# Reshaping a minibinder against a SgcJ/EcaC family oxidoreductase

A phenylalanine, set in a loop just beyond a helix, is the most distinctive residue of this site on the SgcJ/EcaC family oxidoreductase from a Chitinophagaceae bacterium.

The target sequence: MKSILLTITAFTLLTMSTLAQTSTGTDDTQIRELVKTIEDGWAKKDGTLFAKPFAEDADYVVINGMYIKGRKAIAGGHQAIFDSFYKETNIKTEVQSIRYIRPDIAIAHFTSHMTGTSNGQKVDAKGRITITAEKTATGWGIVAFQNTSIQENPGR

The starting minibinder, 63 residues long: MSDKELEEELEKLMEQLRELAKKNPEVVRSALVMFIEAVENPDMTLEEIVENLEQIVKSLKKQ

Structure prediction before any mutation:
């Protein structure tokens, strides 16, 4: 009885340790959830929700090369555009790749497709975003964000 | 609105933005950075610029 119980306990602890080592799949899920939260923030026109995935001091590079520093400014700036020229727009995201350069540092690429209406005109714009994500005690967060325009049908 | 009326409204909005920036300069800057990007990509008329700035100022006051 004692030997069987000890064997079961040791096997259980070993399998729990094995599950912890496969947490890389959990890391992929968490990073994809950061991207989904950005999409949901845009859909709800909620600048605070949009900015939630970002670190407090995150770098945010706009498509024209200007940049914004910090979660608060990212949230407030996006709230202003959601209340104005992007209030009738949405984005659709698709994660293209996630690469771990350290166990707690990842580079991810995703596409963003904005559609809708802005200033009475149809919007149909695509970008590729690079993010640098860092894992902390509270989970994964975005420390850097770079948006680059995708030119549709280049050379045509 | 006439161009003169639009220019007067723009000046009024710029004064409101200066006042808002005294309290929250980084958020005001962020909103303007994104607005400049939008003005540069689609063609915006002076009327559209004023209308969007009115909405931006209104949003920033609520924050």
């Amino acid at each position: 009885m004692k030997s069987i119980l000890l064997t079961i306990t040791a096997f259980t602890l070993l399998t729990m340790s094995t599950l912890a080592q496969t947490s890389t799949g959990t890391d992929d899920t968490q990073i994809r959830e950061l991207v989904k939260t950005i999409e949901d923030g845009w859909a709800k026109k909620d600048g605070t929700l949009f900015a939630k995935p970002f670190a407090e001091d995150a770098d945010y590079v706009v498509i024209n090369g200007m940049y914004i520093k910090g979660r608060k400014a990212i949230a407030g700036g996006h709230q202003a555009i959601f209340d104005s020229f992007y209030k009738e727009t949405n984005i659709k995201t698709e994660v293209q790749s996630i690469r771990y350069i350290r166990p707690d540092i990842a580079i991810a690429h995703f596409t963003s497709h904005m559609t809708g209406t802005s200033n009475g005109q149809k919007v149909d714009a695509k970008g590729r975003i690079t993010i640098t994500a860092e894992k902390t005690a509270t989970g994964w967060g975005i420390v850097a964000f770079q948006n680059t325009s995708i030119q549709e049908n280049p050379g045509r | 609105m006439s161009d003169k009326e639009l220019e007067e409204e723009l000046e009024k909005l710029m004064e409101q933005l200066r006042e808002l920036a005294k309290k929250n300069p980084e958020v005001v800057r962020s909103a303007l950075v994104m607005f400049i990007e939008a003005v540069e990509n689609p063609d915006m008329t002076l009327e559209e610029i004023v209308e969007n700035l009115e909405q931006i100022v209104k949003s920033l006051k609520k924050q």

The binder's second and third helices met around that residue, target Phe85, and also covered the target helix from Lys72 to Asp83 and the strand carrying Met66 and Ile68. Each round applied one or more swaps to the best design so far. All structures and effects on binding described here were computed by a predictive model, and none was measured at the bench.

## Round 1: Ser30Val

Ser30, in the binder's second helix, lay against target Ile68 and Ala73 and hydrogen-bonded to the Ala73 backbone. With valine there, the modelled interaction got much weaker. Val30 touched target Met66, Ile68 and Gly77, but the hydrogen bond was gone, and binder Val33 and Met34 both came off target Ile68. The branched side chain was probably too bulky for this close approach.

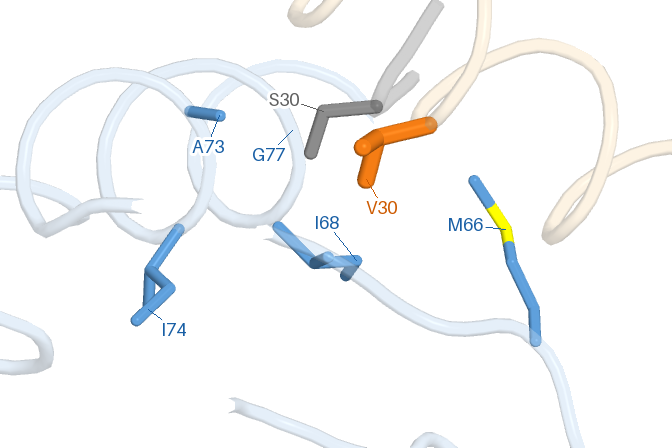
Ser30Val near target Ile68, Ala73 and Gly77, with the old side chain gray, the new one orange and target residues blue. Only one of the repeated predictions is pictured each time, with dashes for its possible hydrogen bonds; only those that persist from model to model count as bonds in the text.

## Round 2: Gln63Glu

The binder's terminal Gln63 rested on target Gly76 and Gln79, with a hydrogen bond to the Gly76 backbone. The predicted effect of glutamate was negative. Glu63 found no lasting contact, plausibly because a carboxylate cannot donate a hydrogen bond to a backbone carbonyl as an amide can.

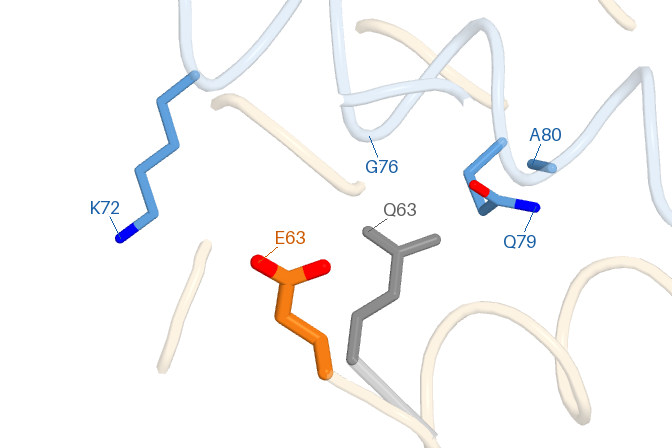
Gln63Glu beside target Gly76 and Gln79.

## Round 3: Arg29Tyr/Ala31Met/Val33Met

In the binder's second helix, Arg29 hydrogen-bonded to the backbone of target Tyr67, Ala31 grazed target Gly77 and Ala80, and Val33 covered target Val62, Met66 and Ile68. The triple swap scored far below the starting design.

Tyr29 only brushed target Tyr67, Met31 pressed on target Ala80, and Met33 kept target Met66 while making a backbone hydrogen bond to Asn64. Binder Ser59 lost its contact with target Ala80. Crowding by Met31 is one possible cause, though the swaps were not separated.

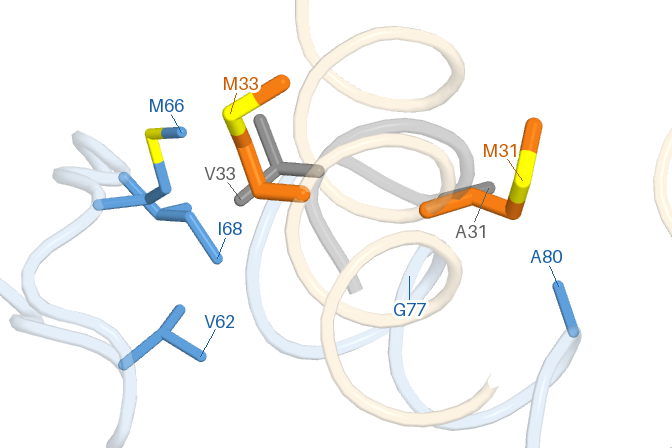
Val33Met and Ala31Met with target Val62, Met66, Ile68, Gly77 and Ala80.

## Round 4: Gln55Gly

Gln55, in the binder's third helix, leaned on target Ser84. Removing its side chain left predicted binding about the same. Gly55 scarcely reached the serine, while binder Asn52 traded its hydrogen bond to the target Phe85 backbone for a backbone bond with Ser84. The glutamine apparently contributed little, and the swap was not kept.

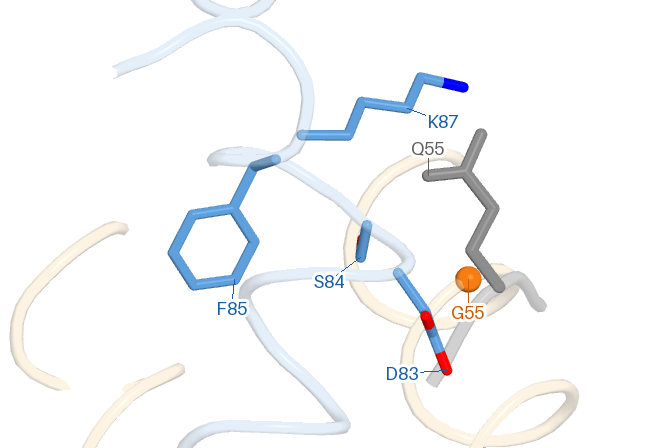
Gln55Gly near target Asp83, Ser84 and Phe85.

## Round 5: Asn52Gln

A turn earlier in that helix, Asn52 sat on target Phe85 and hydrogen-bonded to its backbone and to target Asn119. By the model, the glutamine variant was about as likely to bind, and asparagine stayed. The longer amide preserved the Phe85 interactions but lost the Asn119 bond. Binder Val39 and Met44 settled onto target Phe85, perhaps compensating.

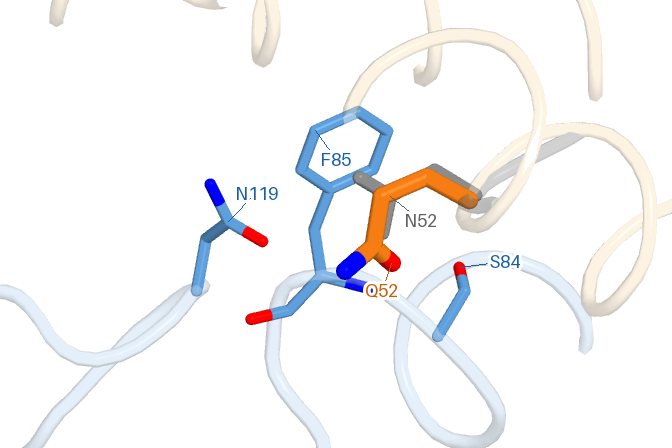
Asn52Gln with target Ser84, Phe85 and Asn119.

## Round 6: Val33Phe

Binder Val33 faced the hydrophobic strand residues Val62, Met66 and Ile68 of the target. Phenylalanine scored level with it and was not adopted. The ring lay on target Met66 and Tyr67, and binder Met34 exchanged target Ile68 for Val62. This patch seemed able to accommodate a larger group without rewarding it.

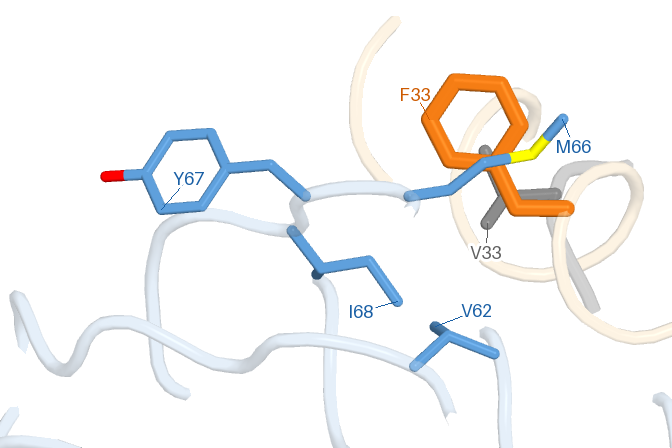
Val33Phe with target Val62, Met66, Tyr67 and Ile68.

## Round 7: Asn52Asp

This swap put a negative charge on binder Asn52, the hydrogen-bond partner of target Asn119 and the Phe85 backbone. The predicted effect was neutral, so the starting design remained the best so far. Asp52 still touched Phe85 and bonded to Asn119, but lost the backbone bond. Taken with round 5, this suggested that either hydrogen bond could be spared.

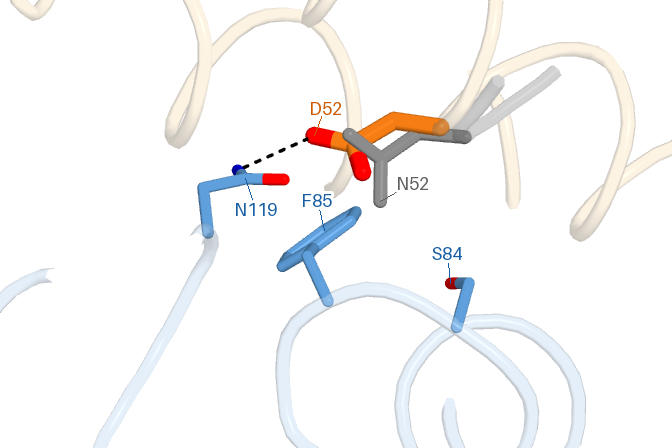
Asn52Asp beside target Phe85 and Asn119.

## Round 8: Pro42Gly

Pro42, in the loop between the binder's second and third helices, had no stable contact with the target. The glycine variant was expected to be a stronger binder and became the best design so far.

Gly42 made no stable contact either. Binder Ile36 gained target Met66, and binder Asn52 lost its bond to the target Phe85 backbone, but both changes had appeared in neutral rounds. The contacts therefore do not explain the gain, although a more flexible loop may have helped the helices settle.

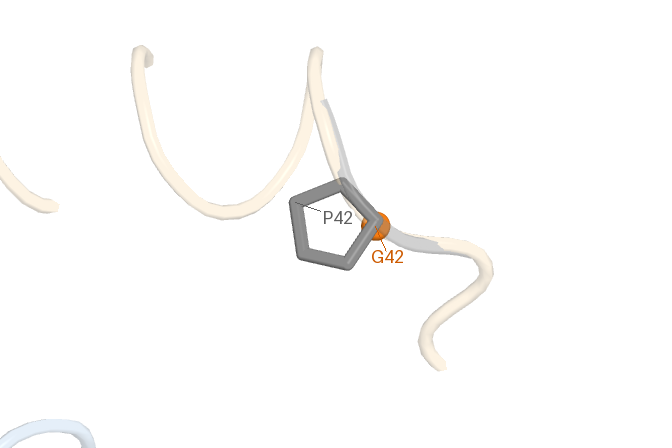
Pro42Gly, with no target residue near enough to be drawn.

## Round 9: Asn41Ser/Asn52Asp/Gln63Met

In the Gly42 design, binder Asn41 skimmed target Ile63, Asn52 engaged target Phe85 and Asn119, and Gln63 bonded to the target Gly76 backbone. Swapping all three made the design less likely to bind, by the model. Ser41 had no firm contact, Asp52 kept its partners, and Met63 lay on target Gly76 and Gln79 without a hydrogen bond. That loss echoed round 2 and is a reasonable suspect, though it was not isolated here.

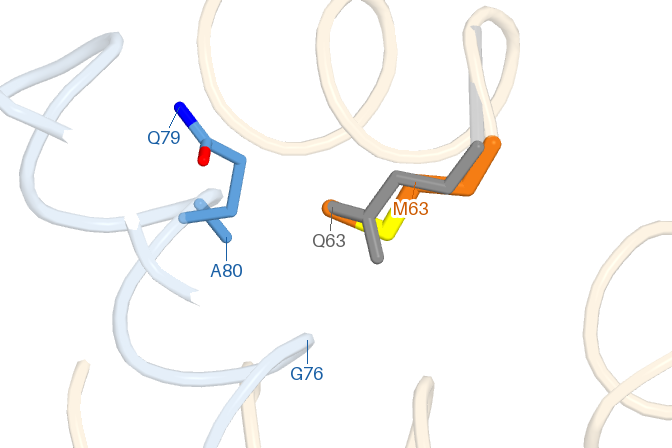
Gln63Met with target Gly76, Gln79 and Ala80.

## Round 10: Ser30Ala

Binder Ser30, tucked against target Ile68 and bonded to the Ala73 backbone, lost its hydroxyl in this swap. The modelled interaction was essentially unchanged, and serine was retained. Ala30 still fitted against both residues without the hydrogen bond. The large penalty for valine was thus more probably a matter of size than of the missing bond.

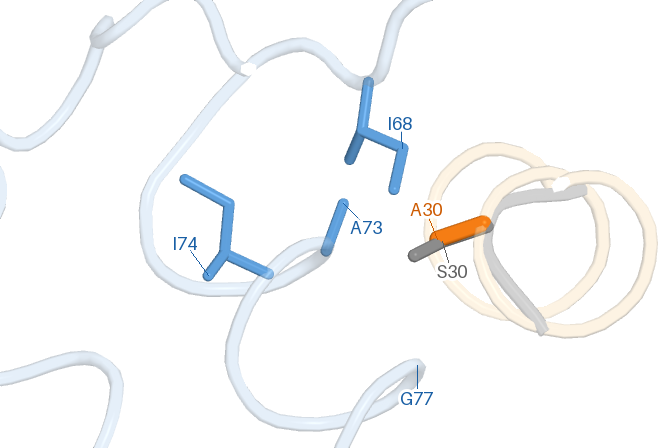
Ser30Ala near target Ile68, Ala73 and Gly77.

## Round 11: Asp43Asn

Asp43, in the binder's connecting loop, made no persistent target contact. Its amide counterpart scored about the same and was not carried forward. Asn43 just reached target Gln121, and binder Ile56 slipped off target Phe85. The charge at this position seemed to matter little.

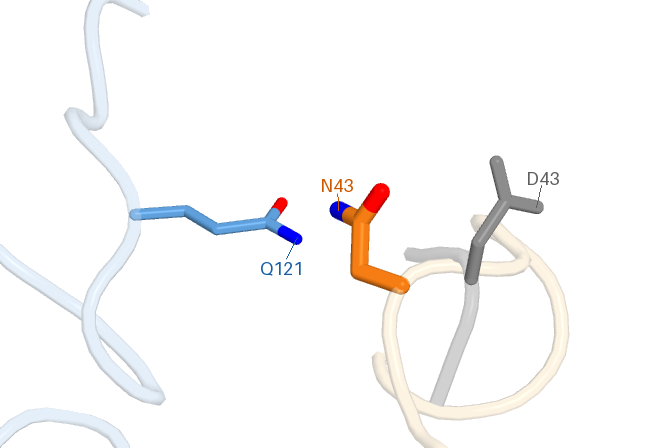
Asp43Asn beside target Gln121.

## Round 12: Gln55Lys

Binder Gln55, still resting on target Ser84, became lysine. Predicted binding hardly moved, so glutamine stayed. Lys55 kept the same contact, while binder Met44 met target Phe85 and binder Ile56 met target Ala80. With both glycine and lysine tolerated, position 55 looked peripheral.

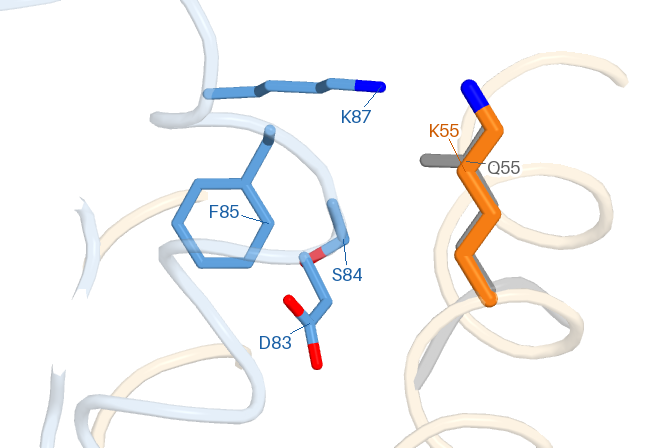
Gln55Lys with target Asp83, Ser84 and Lys87.

## Round 13: Val33Ile/Met34Phe/Glu40Leu

Along the binder's second helix, Val33 covered the target's hydrophobic strand patch, Met34 reached among target Ile68, Gly77, His78 and Ile81, and Glu40 hydrogen-bonded to target Asn64. The combination was expected to bind about equally well and was set aside.

Phe34 added target Tyr60 and Val62 to the methionine's contacts. However, Ile33 missed target Ile68, Leu40 lost hold of the target, and binder Ile36 left target Met66. Gains and losses may have cancelled.

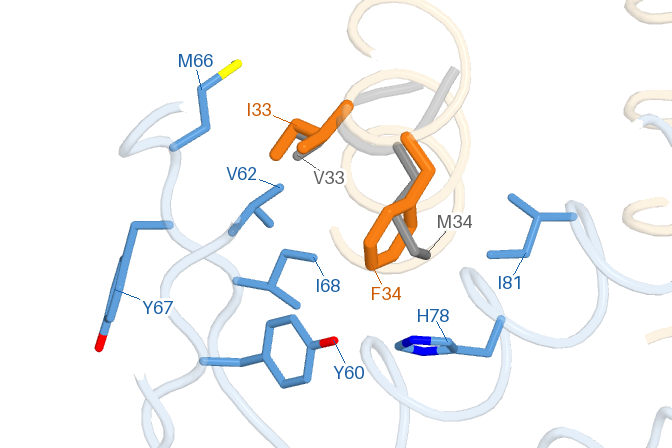
Met34Phe and Val33Ile among target Tyr60, Val62, Met66, Ile68, His78 and Ile81.

## Round 14: Ile36Lys/Ala38Gly/Ser59Tyr

Binder Ile36 touched target Met66, Ala38 touched target Phe85, and third-helix Ser59 sat on target Ala80 and Asp83, hydrogen-bonding to the latter. With these swaps the modelled interaction got weaker.

Lys36 held its contact, but Gly38 only grazed target Phe85 and Tyr86. Tyr59 left target Asp83 and lay across Gly76, Gln79 and Ala80. A bulky ring against the target helix could be responsible, as could a glycine that removed packing and loosened the binder's helix.

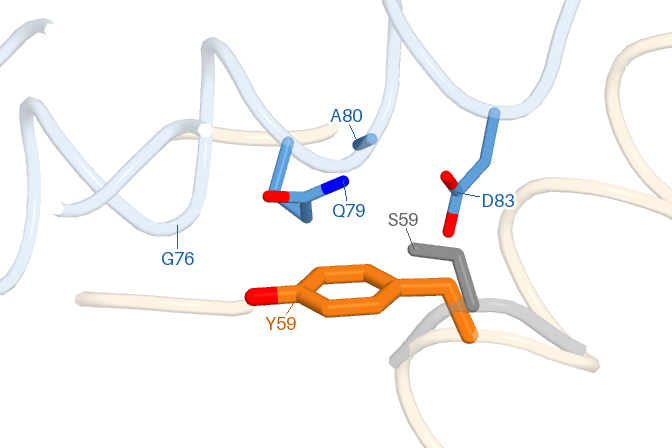
Ser59Tyr with target Gly76, Gln79, Ala80 and Asp83.

## Round 15: Ser59Arg

Here binder Ser59, seated on target Ala80 and bonded to Asp83, was changed alone. The predicted effect was strongly negative. Arg59 formed a salt bridge with target Asp83, yet binder Gln63 came away from target Gly76, and binder Asn24 lost its hydrogen bond to target Lys72. As may have happened with tyrosine, a large side chain probably disturbed the fit along the target helix, at a cost the charge pair could not repay.

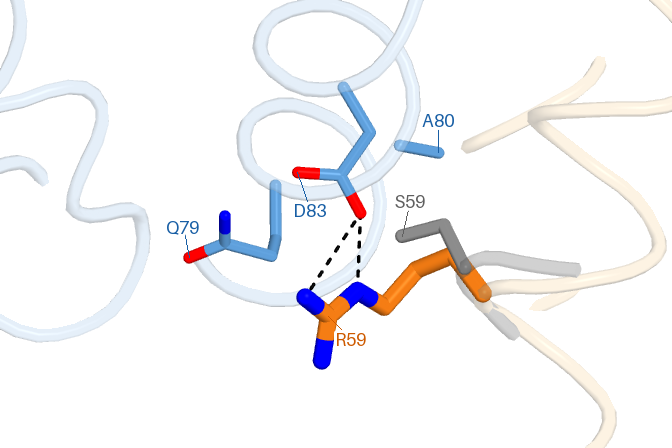
Ser59Arg beside target Gln79, Ala80 and Asp83.

## Round 16: Val33Ile/Met34Leu/Met44Tyr

Binder Val33 and Met34 occupied the hydrophobic surface around target Ile68, while Met44, in the connecting loop, only brushed target Asn119. This variant scored above the Gly42 design and replaced it as the best so far.

Tyr44 lay against target Phe85, Ser118, Asn119 and Gln121 and hydrogen-bonded to Ser118. Leu34 kept the methionine's partners and added target Val62, while Ile33 covered target Met66 and Ile68. Binder Glu37 and Ala38 also engaged target Tyr86, although binder Ile56 left Phe85. A tyrosine bridging two target loops with its ring and hydroxyl is an attractive explanation, but no variant separated it from the other swaps.

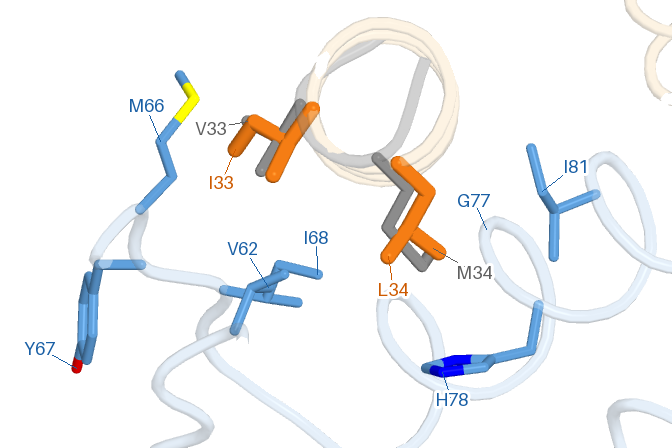
Met34Leu and Val33Ile among target Val62, Met66, Ile68, Gly77, His78 and Ile81.

## Round 17: Ser2Thr/Arg29Gly/Leu32Val

Of these binder residues, only Arg29 held the target, through its hydrogen bond to the Tyr67 backbone. By the model, the variant was about as likely to bind as its parent, and it was not kept. None of the new residues made a lasting contact, which suggested that the arginine's bond was dispensable in this design.

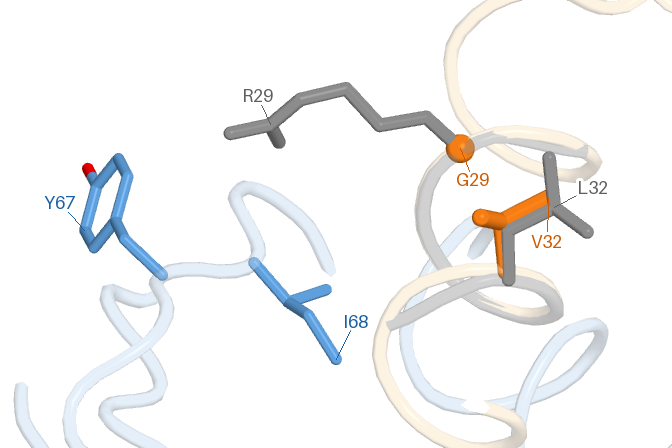
Arg29Gly and Leu32Val near target Tyr67 and Ile68.

## Round 18: Glu26Gln/Ile36Lys/Glu48Arg

Binder Glu26 lightly touched target Ala73, Ile36 lay on target Met66, and Glu48 lay on target Asn119. The shift toward positive charge had a neutral predicted effect and was not adopted. Each new residue kept its predecessor's contact, though binder Glu40 lost its bond to target Asn64. The aliphatic stems of lysine and arginine presumably supplied enough packing.

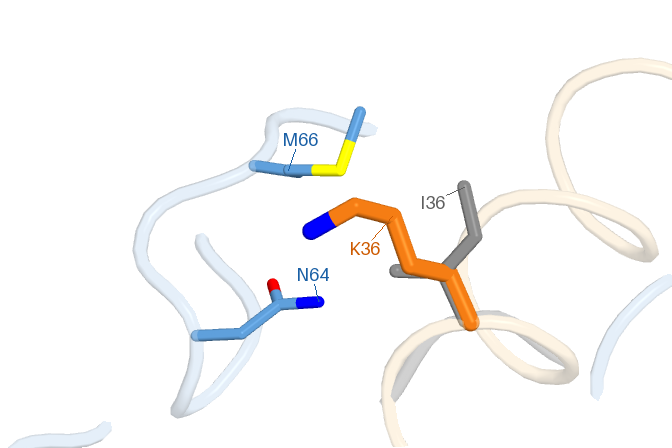
Ile36Lys with target Asn64 and Met66.

## Round 19: Glu26Asn/Asn41Arg/Ile56Leu

Binder Glu26 skimmed target Ala73, Asn41 sat loosely near target Tyr86, Met114 and Val123 to Ala125, and Ile56 rested on target Ala80 and Ser84. The variant scored on a par with the best design so far, which stayed in place.

Asn26 remained marginal, and Leu56 kept only target Ala80. Arg41 hydrogen-bonded to target Tyr86 and lay on Met114 and Ala125, while binder Glu37 lost its packing against Tyr86. The new contacts may simply have offset those lost.

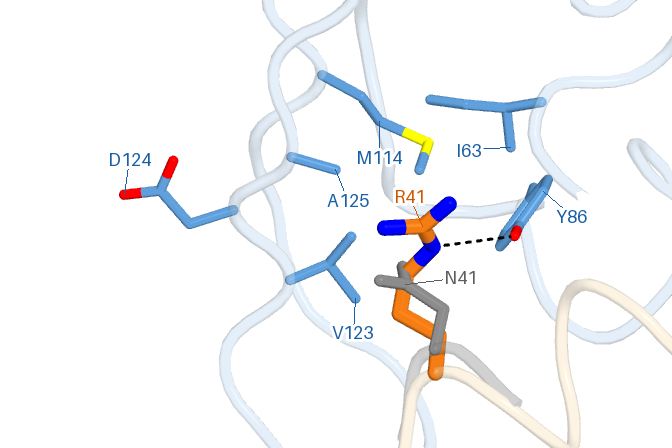
Asn41Arg near target Tyr86, Met114 and Ala125.

## What this target wants from a binder

The best design overall came from round 16 and carried Val33Ile/Met34Leu/Pro42Gly/Met44Tyr. It was expected to be a much stronger binder than the start, and its interface was predicted with confidence.

Its sequence: MSDKELEEELEKLMEQLRELAKKNPEVVRSALILFIEAVENGDYTLEEIVENLEQIVKSLKKQ

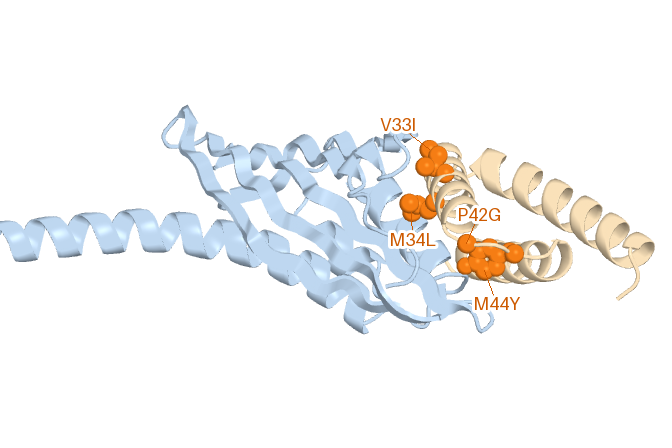
The final complex, with the target pale blue, the binder pale orange and the side chains that differ from the start as orange spheres.

The predictions favored hydrophobic side chains at binder positions 33 and 34, covering target Val62, Met66, Ile68 and Ile81. Target Phe85 was enclosed by binder Phe35, Ala38, Val39, Tyr44 and Asn52, with binder Glu37 hydrogen-bonded to the neighboring target Tyr86. Glycine at binder position 42 helped on its own, whereas Ile33, Leu34 and Tyr44 were favored as a set.

Along the target helix, the model preferred a close fit: serine or alanine at binder position 30, serine at 59, and a glutamine at 63 able to donate a hydrogen bond to the target Gly76 backbone. Binder positions 26, 43, 48, 52 and 55 tolerated the alternatives tried in otherwise neutral variants. The predictions argued most clearly against bulk at 30 or 59, even when it offered a salt bridge, and against giving up the amide at 63.